Target, a blue (type 1) copper domain-containing protein from Pseudomonadota: MKTIKSLLLVLGLSPMLVWAAGSMEGHASPASASKSAAGQPGKPAKVSRTVNVTMSDTMRFAPDSIQVKRGETVRFVVRNVGKVEHEMVIGTAAELKEHAQMMRSMPDAKHPTPNQITLAPGKQGTLVWQFDGPGTVEFACLVPGHFEAGMVGKVAVK
Binder, a nanobody (VHH) of 122 residues, the first parent sequence: QVQLVETGGGLVQAGGSLRLSCAASGNTSRITIMGWYRQAPGKQRELVAAIARSGFEAYADSVQGRFTISRDNAKNAVYLQMNSLTPEDTAVYFCNAAEFSEENPFEPTNYWGQGTQVTVSS

Predicted complex (target, then binder):
């Protein structure tokens, strides 16, 4: 596992909405650990399409079902249209369950990872992901209460 | 049912390093998360780092970048590499293991070791 905080250089641009890893500190860990069946961080130069995703206080993503091709790199443009914090975390069902368990057991822990974006109300950011294998990948908001309320989406990888 | 034994604590100078180890024994099949907490005199116990069976890691802000947690699932062991230590890291370090049941999938049952003292001198 790695923790990434956006610190690169965010760089002096002004419409900084590039990422909202939510905070000022932009933690970044080098990606590493084991490969995930959910895929891996995508390279912006390899993006084949952009998908707009909204997160709302109804505890839902729109869309909550997406189909991609094996090997496809997608740029997700994610907007939090609600009044509370939301996040989009990509993973297998097992990975998301473990991540959710970690958050509830250790609410003060930081775990910046390249597979998620956390957004304050009204903010927007991007998440670029490569889907390597066939199967079903999920995405979820793991904020306590939100995952339990069904804030989950699916990506079918053909 | 689950017993945790810590090793590796001791005295070290500021700027130095230590590696803590914790081995779990007993009925470990439902242990999902293992980690380290610490308690300095007069303070509440606080999280240091945790790692899930899949390898997903989490850290307290105060140790991010200096400490690295790792896990050997075959040995049911967790390790904490502590670098760039400062006197503020002085504490008793406790190993923790958490298991989750189907009935309470987000409420852990926690097991704790007896703790190992880490003292960082200036």
């Amino acid at each position: 596992m790695k923790t990434i905080k956006s610190l690169l250089l965010v760089l002096g641009l002004s419409p900084m909405l590039v990422w909202a890893a939510g905070s000022m500190e932009g933690h970044a860990s080098p990606a590493s650990a084991s490969k995930s069946a959910a895929g891996q961080p995508g390279k912006p130069a390899k993006v084949s399409r952009t998908v707009n995703v909204t997160m709302s206080d109804t505890m839902r993503f729109a869309p909550d079902s997406i189909q991609v091709k094996r090997g496809e790199t997608v740029r997700f443009v994610v907007r939090n249209v609600g009044k509370v914090e939301h996040e989009m975390v990509i993973g297998t069902a097992a990975e998301l369950k473990e991540h959710a368990q970690m958050m509830r057991s250790m609410p003060d822990a930081k775990h910046p990872t390249p597979n998620q974006i956390t957004l304050a109300p009204g903010k927007q950011g991007t998440l670029v992901w490569q889907f390597d294998g066939p199967g079903t990948v999920e995405f979820a908001c793991l904020v306590p209460g939100h995952f339990e309320a069904g804030m989950v989406g699916k990506v079918a990888v053909k | 049912q689950v017993q945790l034994v810590e090793t590796g604590g001791g005295l070290v100078q500021a700027g130095g390093s230590l590696r803590l180890s914790c081995a779990a024994s007993g009925n470990t099949s439902r242990i999902t998360i293992m980690g380290w907490y610490r308690q300095a005199p007069g303070k509440q116990r606080e999280l240091v780092a945790a790692i899930a069976r899949s390898g997903f890691e989490a850290y307290a802000d105060s140790v991010q970048g200096r400490f690295t947690i790792s896990r050997d699932n075959a040995k049911n062991a967790v390790y904490l590499q502590m670098n760039s230590l400062t006197p503020e890291d002085t504490a008793v370090y406790f190993c923790n293991a958490a298991e989750f049941s189907e009935e309470n999938p987000f409420e852990p049952t926690n097991y704790w070791g007896q703790g190992t003292q880490v003292t960082v001198s200036s």

Blue copper domains are small proteins that hold a copper ion and typically shuttle electrons. Residues here were numbered sequentially along each chain as shown, not by an antibody scheme. The complexes were modelled, and the changes in binding described below are a computer's forecasts, not laboratory observations.

The nanobody sat mainly on a helical stretch of the target that included E98, H99, A100, Q101, M102 and R104, on the loop that followed it, with M106, A109, K110 and H111, and on F147 and E148 from another helix. The surface was mixed: greasy at the methionines and F147, acidic at E98 and E148, basic at R104 and K110. In CDR1, T32 lay against E98, and I33 against Q101, M102 and M106. In CDR2, A50 touched M106, A52 touched E98, S54 hydrogen-bonded to E98 through both its backbone and its side chain, and F56 covered H99, M102, H111 and T113. The backbone of Y59 paired with that of K110, while framework residue D61 formed a salt bridge with K110 and framework residue L47 packed against M106 and A109. In CDR3, F100 lay on Q101, the backbone of P105 hydrogen-bonded to Q101, and F106 spread over A100, Q101, R104, F147 and E148.

The first mutant carried A50H, in CDR2. Predicted affinity decreased, and the parent sequence was kept. The alanine had rested its small methyl group on the target's M106. With histidine there, the model could not settle on a placement it trusted, so no new contacts can be read. The larger, more polar ring probably suited a snug spot beside a methionine less well.

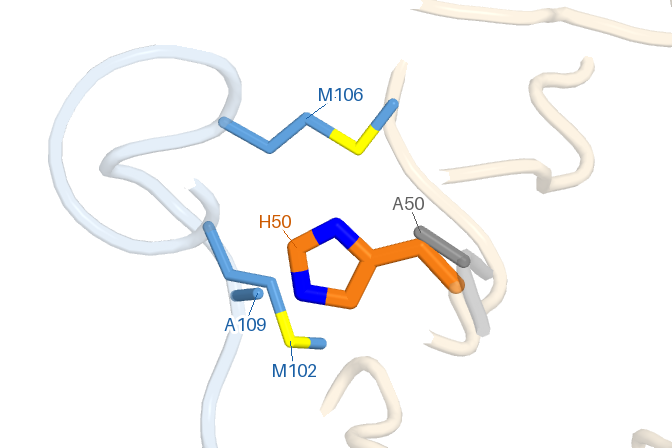
A50H, with the old side chain in gray, the new one in orange and target residues M102, M106 and A109 in blue. These views use one predicted model apiece and draw its polar contacts as dashes; the text follows the consensus of the predictions, so the two can differ.

A52F replaced another small CDR2 residue, one that packed on E98 of the target. The mutant was far inferior by the score, and the parent sequence stood. Again no reliable pose emerged. Phenylalanine is much bulkier than alanine, and the likeliest reading is that there was little room for it.

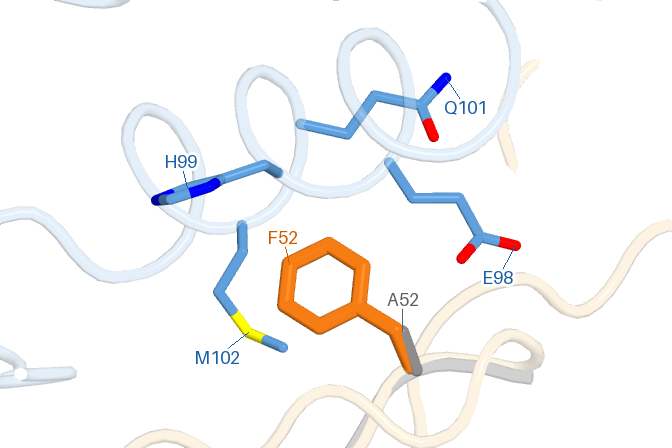
A52F, laid onto the earlier design's pose, near target residues E98, H99, Q101 and M102.

F56N exchanged a large aromatic side chain of CDR2 for a small polar one. The mutant ranked about level with the parent sequence, which was retained. F56 had packed on H99, M102, H111 and T113; N56 came only loosely near E98 and M102. The binder also shifted in the model, and T32 lost its packing on E98. Why so much lost contact cost so little is not explained by the contacts.

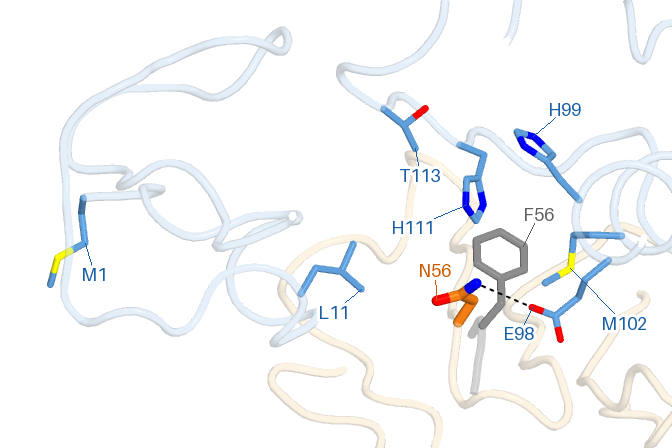
F56N, with E98, H99, M102, H111 and T113 among the target residues drawn.

A52Q returned to the alanine that faced E98, this time with a long, uncharged polar side chain. It was inferior by the score, though not by as wide a margin as A52F, and was not carried forward. The model gave no dependable placement for Q52. Since both substitutions were larger than alanine and both ranked lower, size is the simplest shared explanation.

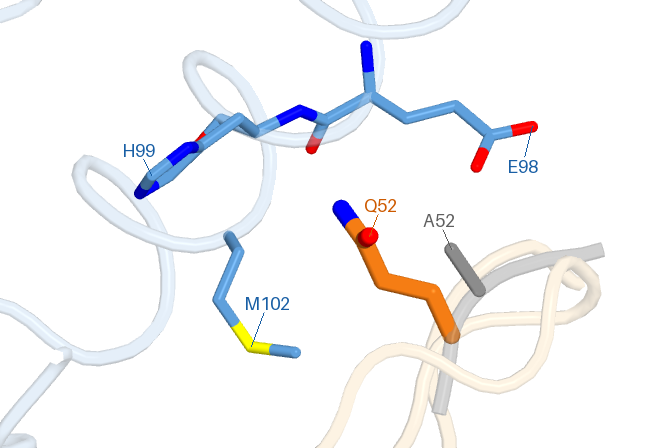
A52Q, near target residues E98, H99 and M102.

F100P altered CDR3, where F100 lay against Q101 of the target. Predicted affinity fell by a large amount, and the parent sequence was unchanged. No trustworthy pose was found for P100. Proline lacks the broad aromatic face of phenylalanine and also stiffens the backbone, so the loss of that face probably contributed.

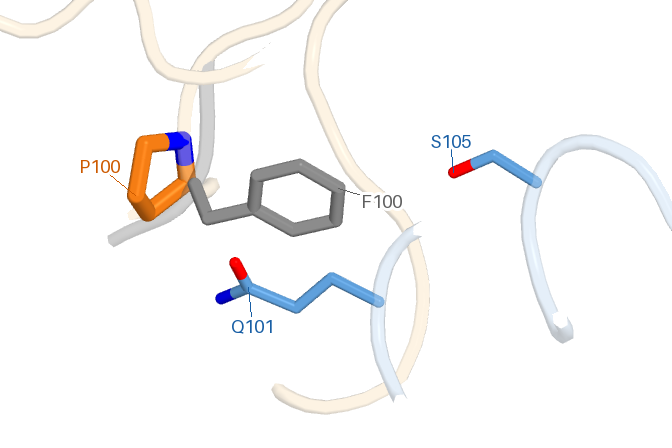
F100P, laid onto the earlier design's pose, near target residues Q101 and S105.

S54G removed the side chain of a CDR2 serine that hydrogen-bonded to E98 twice, once through its backbone and once through its side chain. Predicted affinity barely moved, and the parent sequence was kept. Glycine held on to the backbone hydrogen bond and gave up only the one from the side chain. In this parent, the surviving bond was apparently enough.

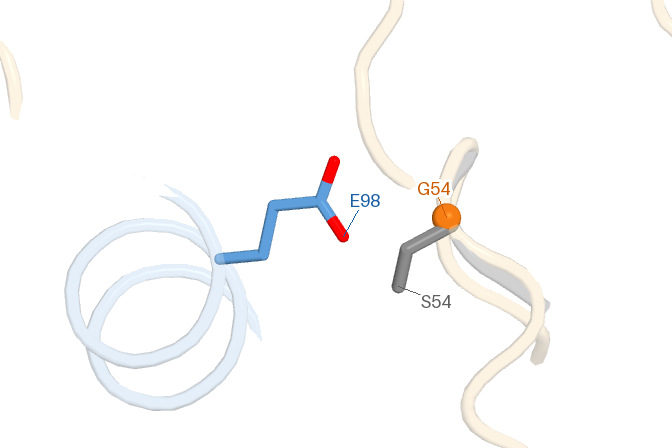
S54G, with the old binder laid onto the new pose, near target residue E98.

P105H changed a CDR3 residue whose backbone hydrogen-bonded to Q101. The mutant ranked lower than the parent sequence, which remained in place. No confident position was found for H105, so the fate of that hydrogen bond is unknown. The bulk of the histidine ring may have been hard to accommodate.

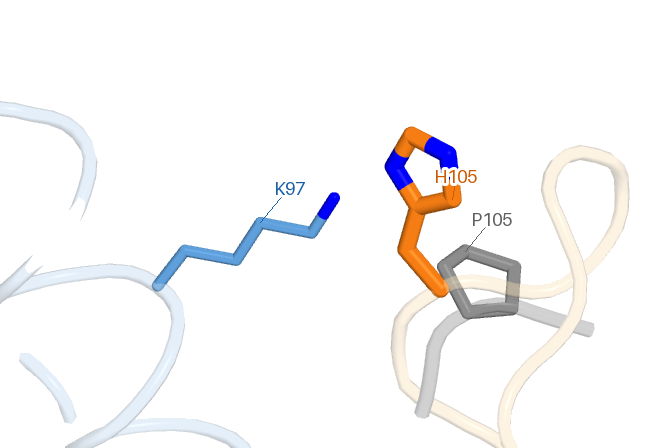
P105H, near target residue K97.

P108Y put a large aromatic residue with a hydroxyl group near the end of CDR3, where the proline had made only slight contact with S105 of the target. Predicted affinity increased, and P108Y was carried into a new parent sequence. The side chain of Y108 hydrogen-bonded to the backbone of R104 and packed on R104 and S105. The pose shifted too, bringing L47 against the target's D108 and A58 against A109. The larger side chain could reach what proline could not, which probably helped.

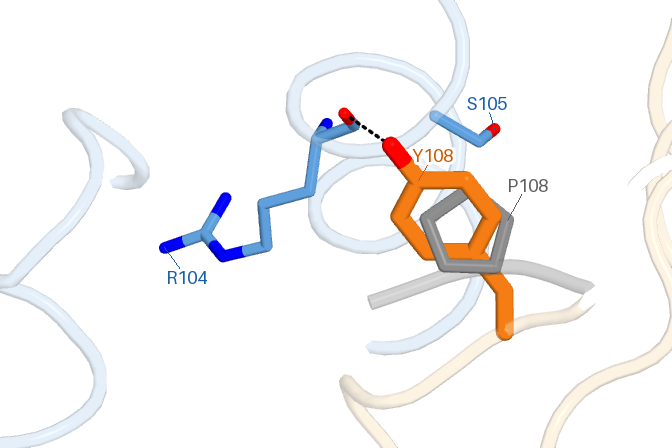
P108Y, with the old binder laid onto the new pose, near target residues R104 and S105.

F106D, tested on that new parent, swapped a CDR3 aromatic for a short, negatively charged side chain. It was inferior by the score, and the parent sequence stayed as it was. F106 had covered A100, Q101, R104, F147 and E148. D106 kept only R104, with which it formed a salt bridge, while its charge sat close to the like charge of E148. The pose moved, and the hydrogen bonds from P105 to Q101 and from Y108 to R104 both disappeared. One salt bridge probably could not repay the lost aromatic surface.

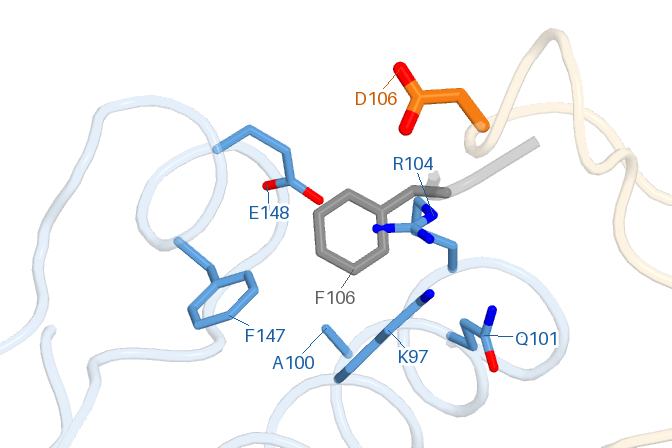
F106D, near target residues K97, A100, Q101, R104, F147 and E148.

A98Q lengthened a CDR3 side chain that had only grazed S105. The mutant was superior by the score, and the parent sequence now held A98Q/P108Y. Q98 formed a hydrogen bond with S105, a polar partner for a polar side chain. The binder also resettled: A58 gained M102 and Y59 gained P112, while I33 lost M106, L47 lost D108 and A50 lost M102. The new hydrogen bond is a plausible source of the gain, though the shift leaves that uncertain.

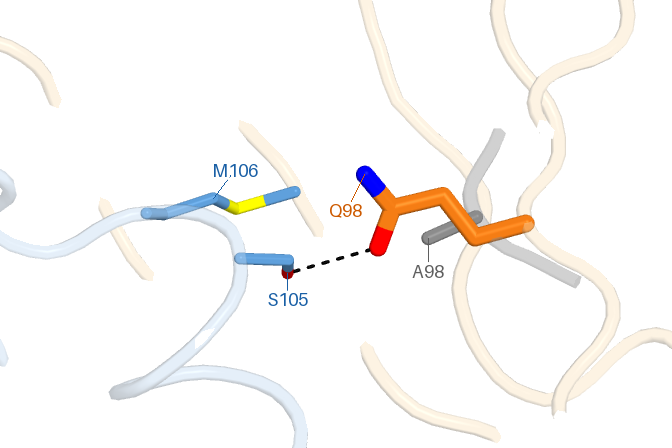
A98Q, near target residues S105 and M106.

F56V came back to the CDR2 position where asparagine had been tried, now with a smaller, branched, greasy side chain. The mutant ranked higher, so F56V joined the parent sequence. In the parent just before it, F56 packed only on H99; V56 packed on E95, H99 and M102. S54 also gained contact with E95. A compact hydrophobic side chain seems to have fitted here better than the large ring.

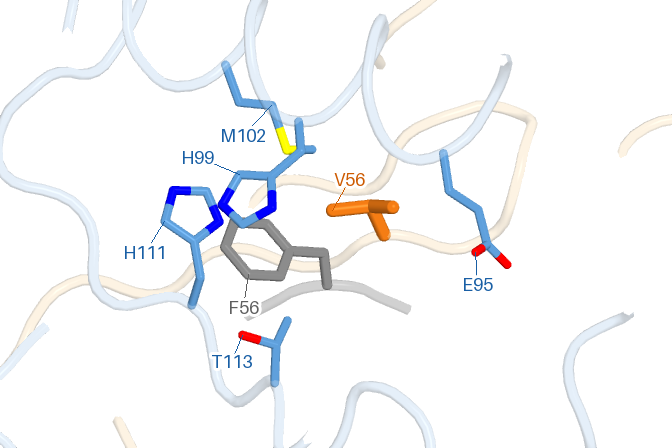
F56V, near target residues E95, H99, M102, H111 and T113.

F100R placed a long, positively charged side chain where F100 packed on Q101. Predicted affinity dropped sharply, and the parent sequence was retained. R100 made only faint contact with K97, E98 and Q101. T32 and Q98 each gained a hydrogen bond to Q101, but P105 lost its own, and F106 came away from A100 and Q101. As with F100P, an aromatic face was lost, and that is the likeliest common cause.

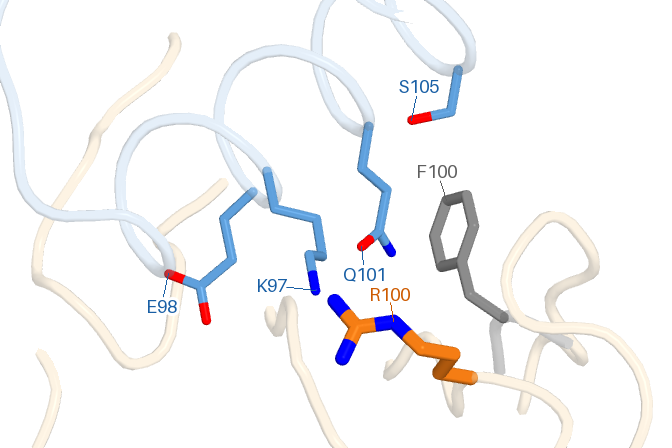
F100R, near target residues K97, E98, Q101 and S105.

Y108S cut the CDR3 tyrosine down to a small hydroxyl-bearing side chain. Its score was nearly the same as that of the parent sequence, which was kept. In this parent Y108 packed on S105 alone, without the earlier hydrogen bond to R104. S108 had no lasting contact with the target, and the pose shifted. So little contact was at stake that a small effect is unsurprising.

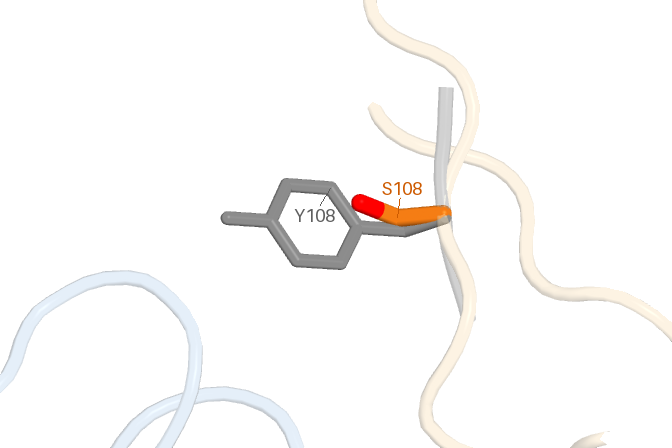
Y108S, with the old binder laid onto the new pose and no target residue close enough to be drawn.

P105T tried a smaller, branched polar residue where histidine had been tested. Predicted affinity was essentially unchanged, and the parent sequence stood. T105 preserved the backbone hydrogen bond to Q101 and added packing on K97 and Q101. That extra packing brought no predicted benefit, for reasons the contacts do not show.

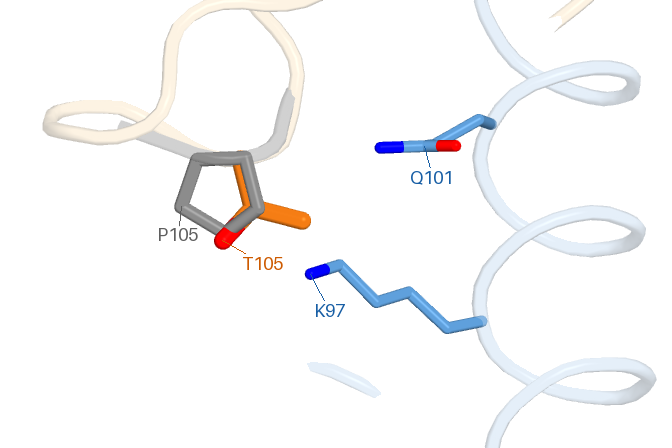
P105T, near target residues K97 and Q101.

Y108F removed only the tyrosine's hydroxyl group. The mutant and the parent sequence ranked about equally, and the mutation was not adopted. F108 still packed on S105, although the pose shifted. With no hydrogen bond from Y108 in this parent, the hydroxyl had little evident work to lose.

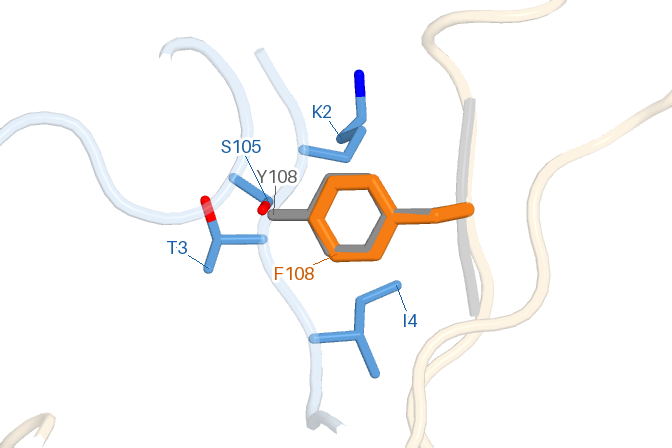
Y108F, with the old binder laid onto the new pose, near target residues K2, T3, I4 and S105.

A58E introduced a long, negatively charged side chain in CDR2, where alanine lay loosely near M102, M106, A109, K110 and H111. The mutant was far inferior by the score, and the parent sequence was unchanged. E58 did gain hydrogen bonds to H99 and H111 and packing on M102, A109 and H111. But the pose shifted, and Y59 lost both its backbone pairing with K110 and its packing on P112, while T32 left E98. The larger, charged group probably disturbed more than it added.

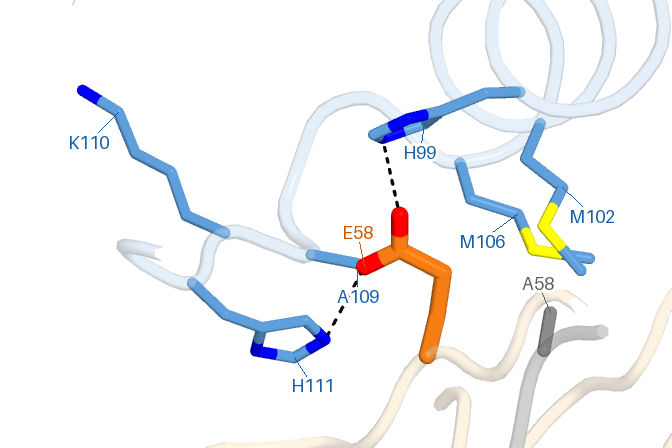
A58E, near target residues H99, M102, M106, A109, K110 and H111.

S54G was tested again, now with V56 beside it. This time predicted affinity decreased, and serine was kept. In this parent S54 packed on E95 as well as hydrogen-bonding to E98 through backbone and side chain. G54 retained only the backbone hydrogen bond, and V56 lost its contact with E95. The serine side chain had more to lose here than in the first parent, which may explain the different result.

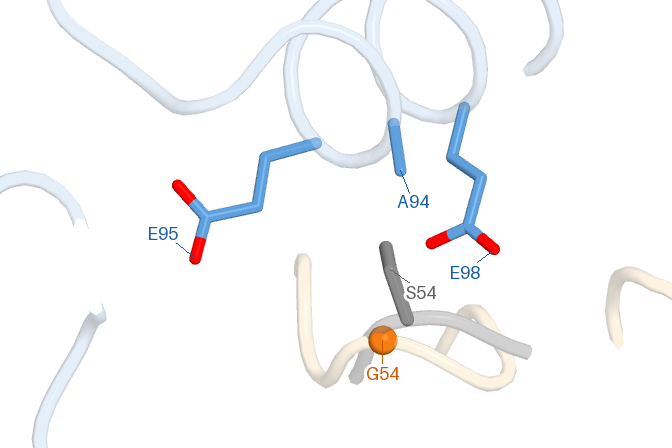
S54G in the later parent, near target residues A94, E95 and E98.

Y108A trimmed the same CDR3 side chain to a methyl group. Predicted affinity again hardly changed, and the parent sequence remained. Y108's packing on S105 was lost, and A108 found no stable partner. Like serine, alanine suggests that this contact carried little weight in the later parent.

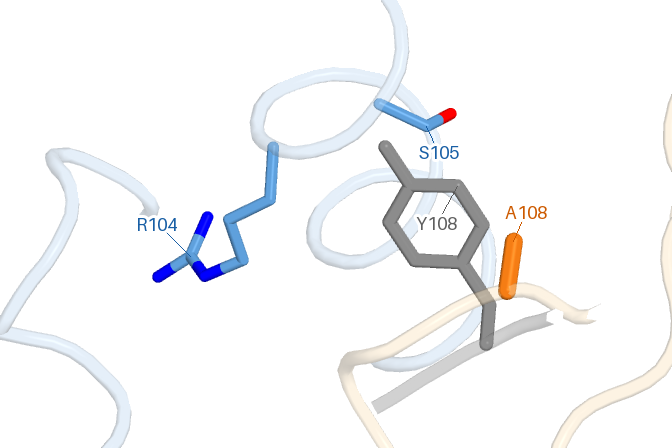
Y108A, near target residues R104 and S105.

The best design overall was therefore F56V/A98Q/P108Y, which ranked far higher than the first nanobody and had a confidently modelled interface.

Final sequence: QVQLVETGGGLVQAGGSLRLSCAASGNTSRITIMGWYRQAPGKQRELVAAIARSGVEAYADSVQGRFTISRDNAKNAVYLQMNSLTPEDTAVYFCNAQEFSEENPFEYTNYWGQGTQVTVSS

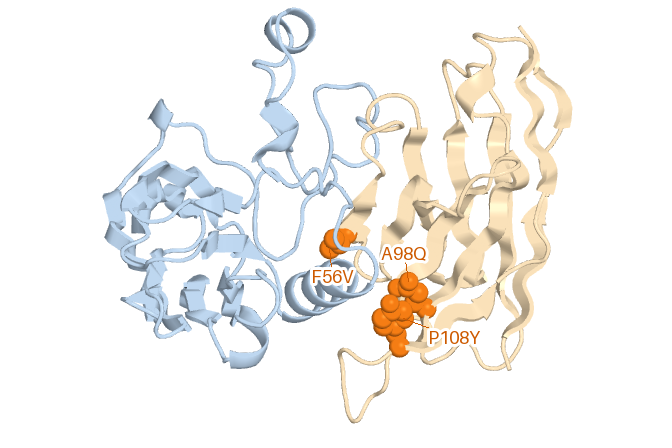
The whole final complex, with the target in pale blue, the binder in pale orange and the side chains that differ from the start as orange spheres.

For this target, the predictions favor aromatic side chains in CDR3 at two positions. F100, against Q101, lost heavily to both proline and arginine, and F106, spread from A100 to F147 and E148, was not replaced by an aspartate that paired with R104. Position 98 favored a polar side chain long enough to reach S105.

In CDR2, the predictions favor small residues at 50, 52 and 58, beside M106, E98 and the loop around A109; every larger side chain tried there ranked lower. Position 56 favored compact, greasy valine against E95, H99 and M102, while asparagine merely matched phenylalanine in an earlier parent. Serine at 54 is the safer choice next to V56, since its side chain mattered there though not before.

Two positions call for more caution. At 105, threonine was tolerated and histidine was not, so bulk is best avoided. At 108, tyrosine improved on proline, yet serine, phenylalanine and alanine later did about as well as tyrosine. Part of that gain may have come from removing proline, but those three were never tested in the original parent.

What to avoid, then, is bulk or charge pushed into the tight CDR2 surface, and the trading of CDR3 aromatic packing for a single charged contact. New hydrogen bonds alone were no guarantee: A58E gained two and still ranked far lower, while contacts elsewhere were lost.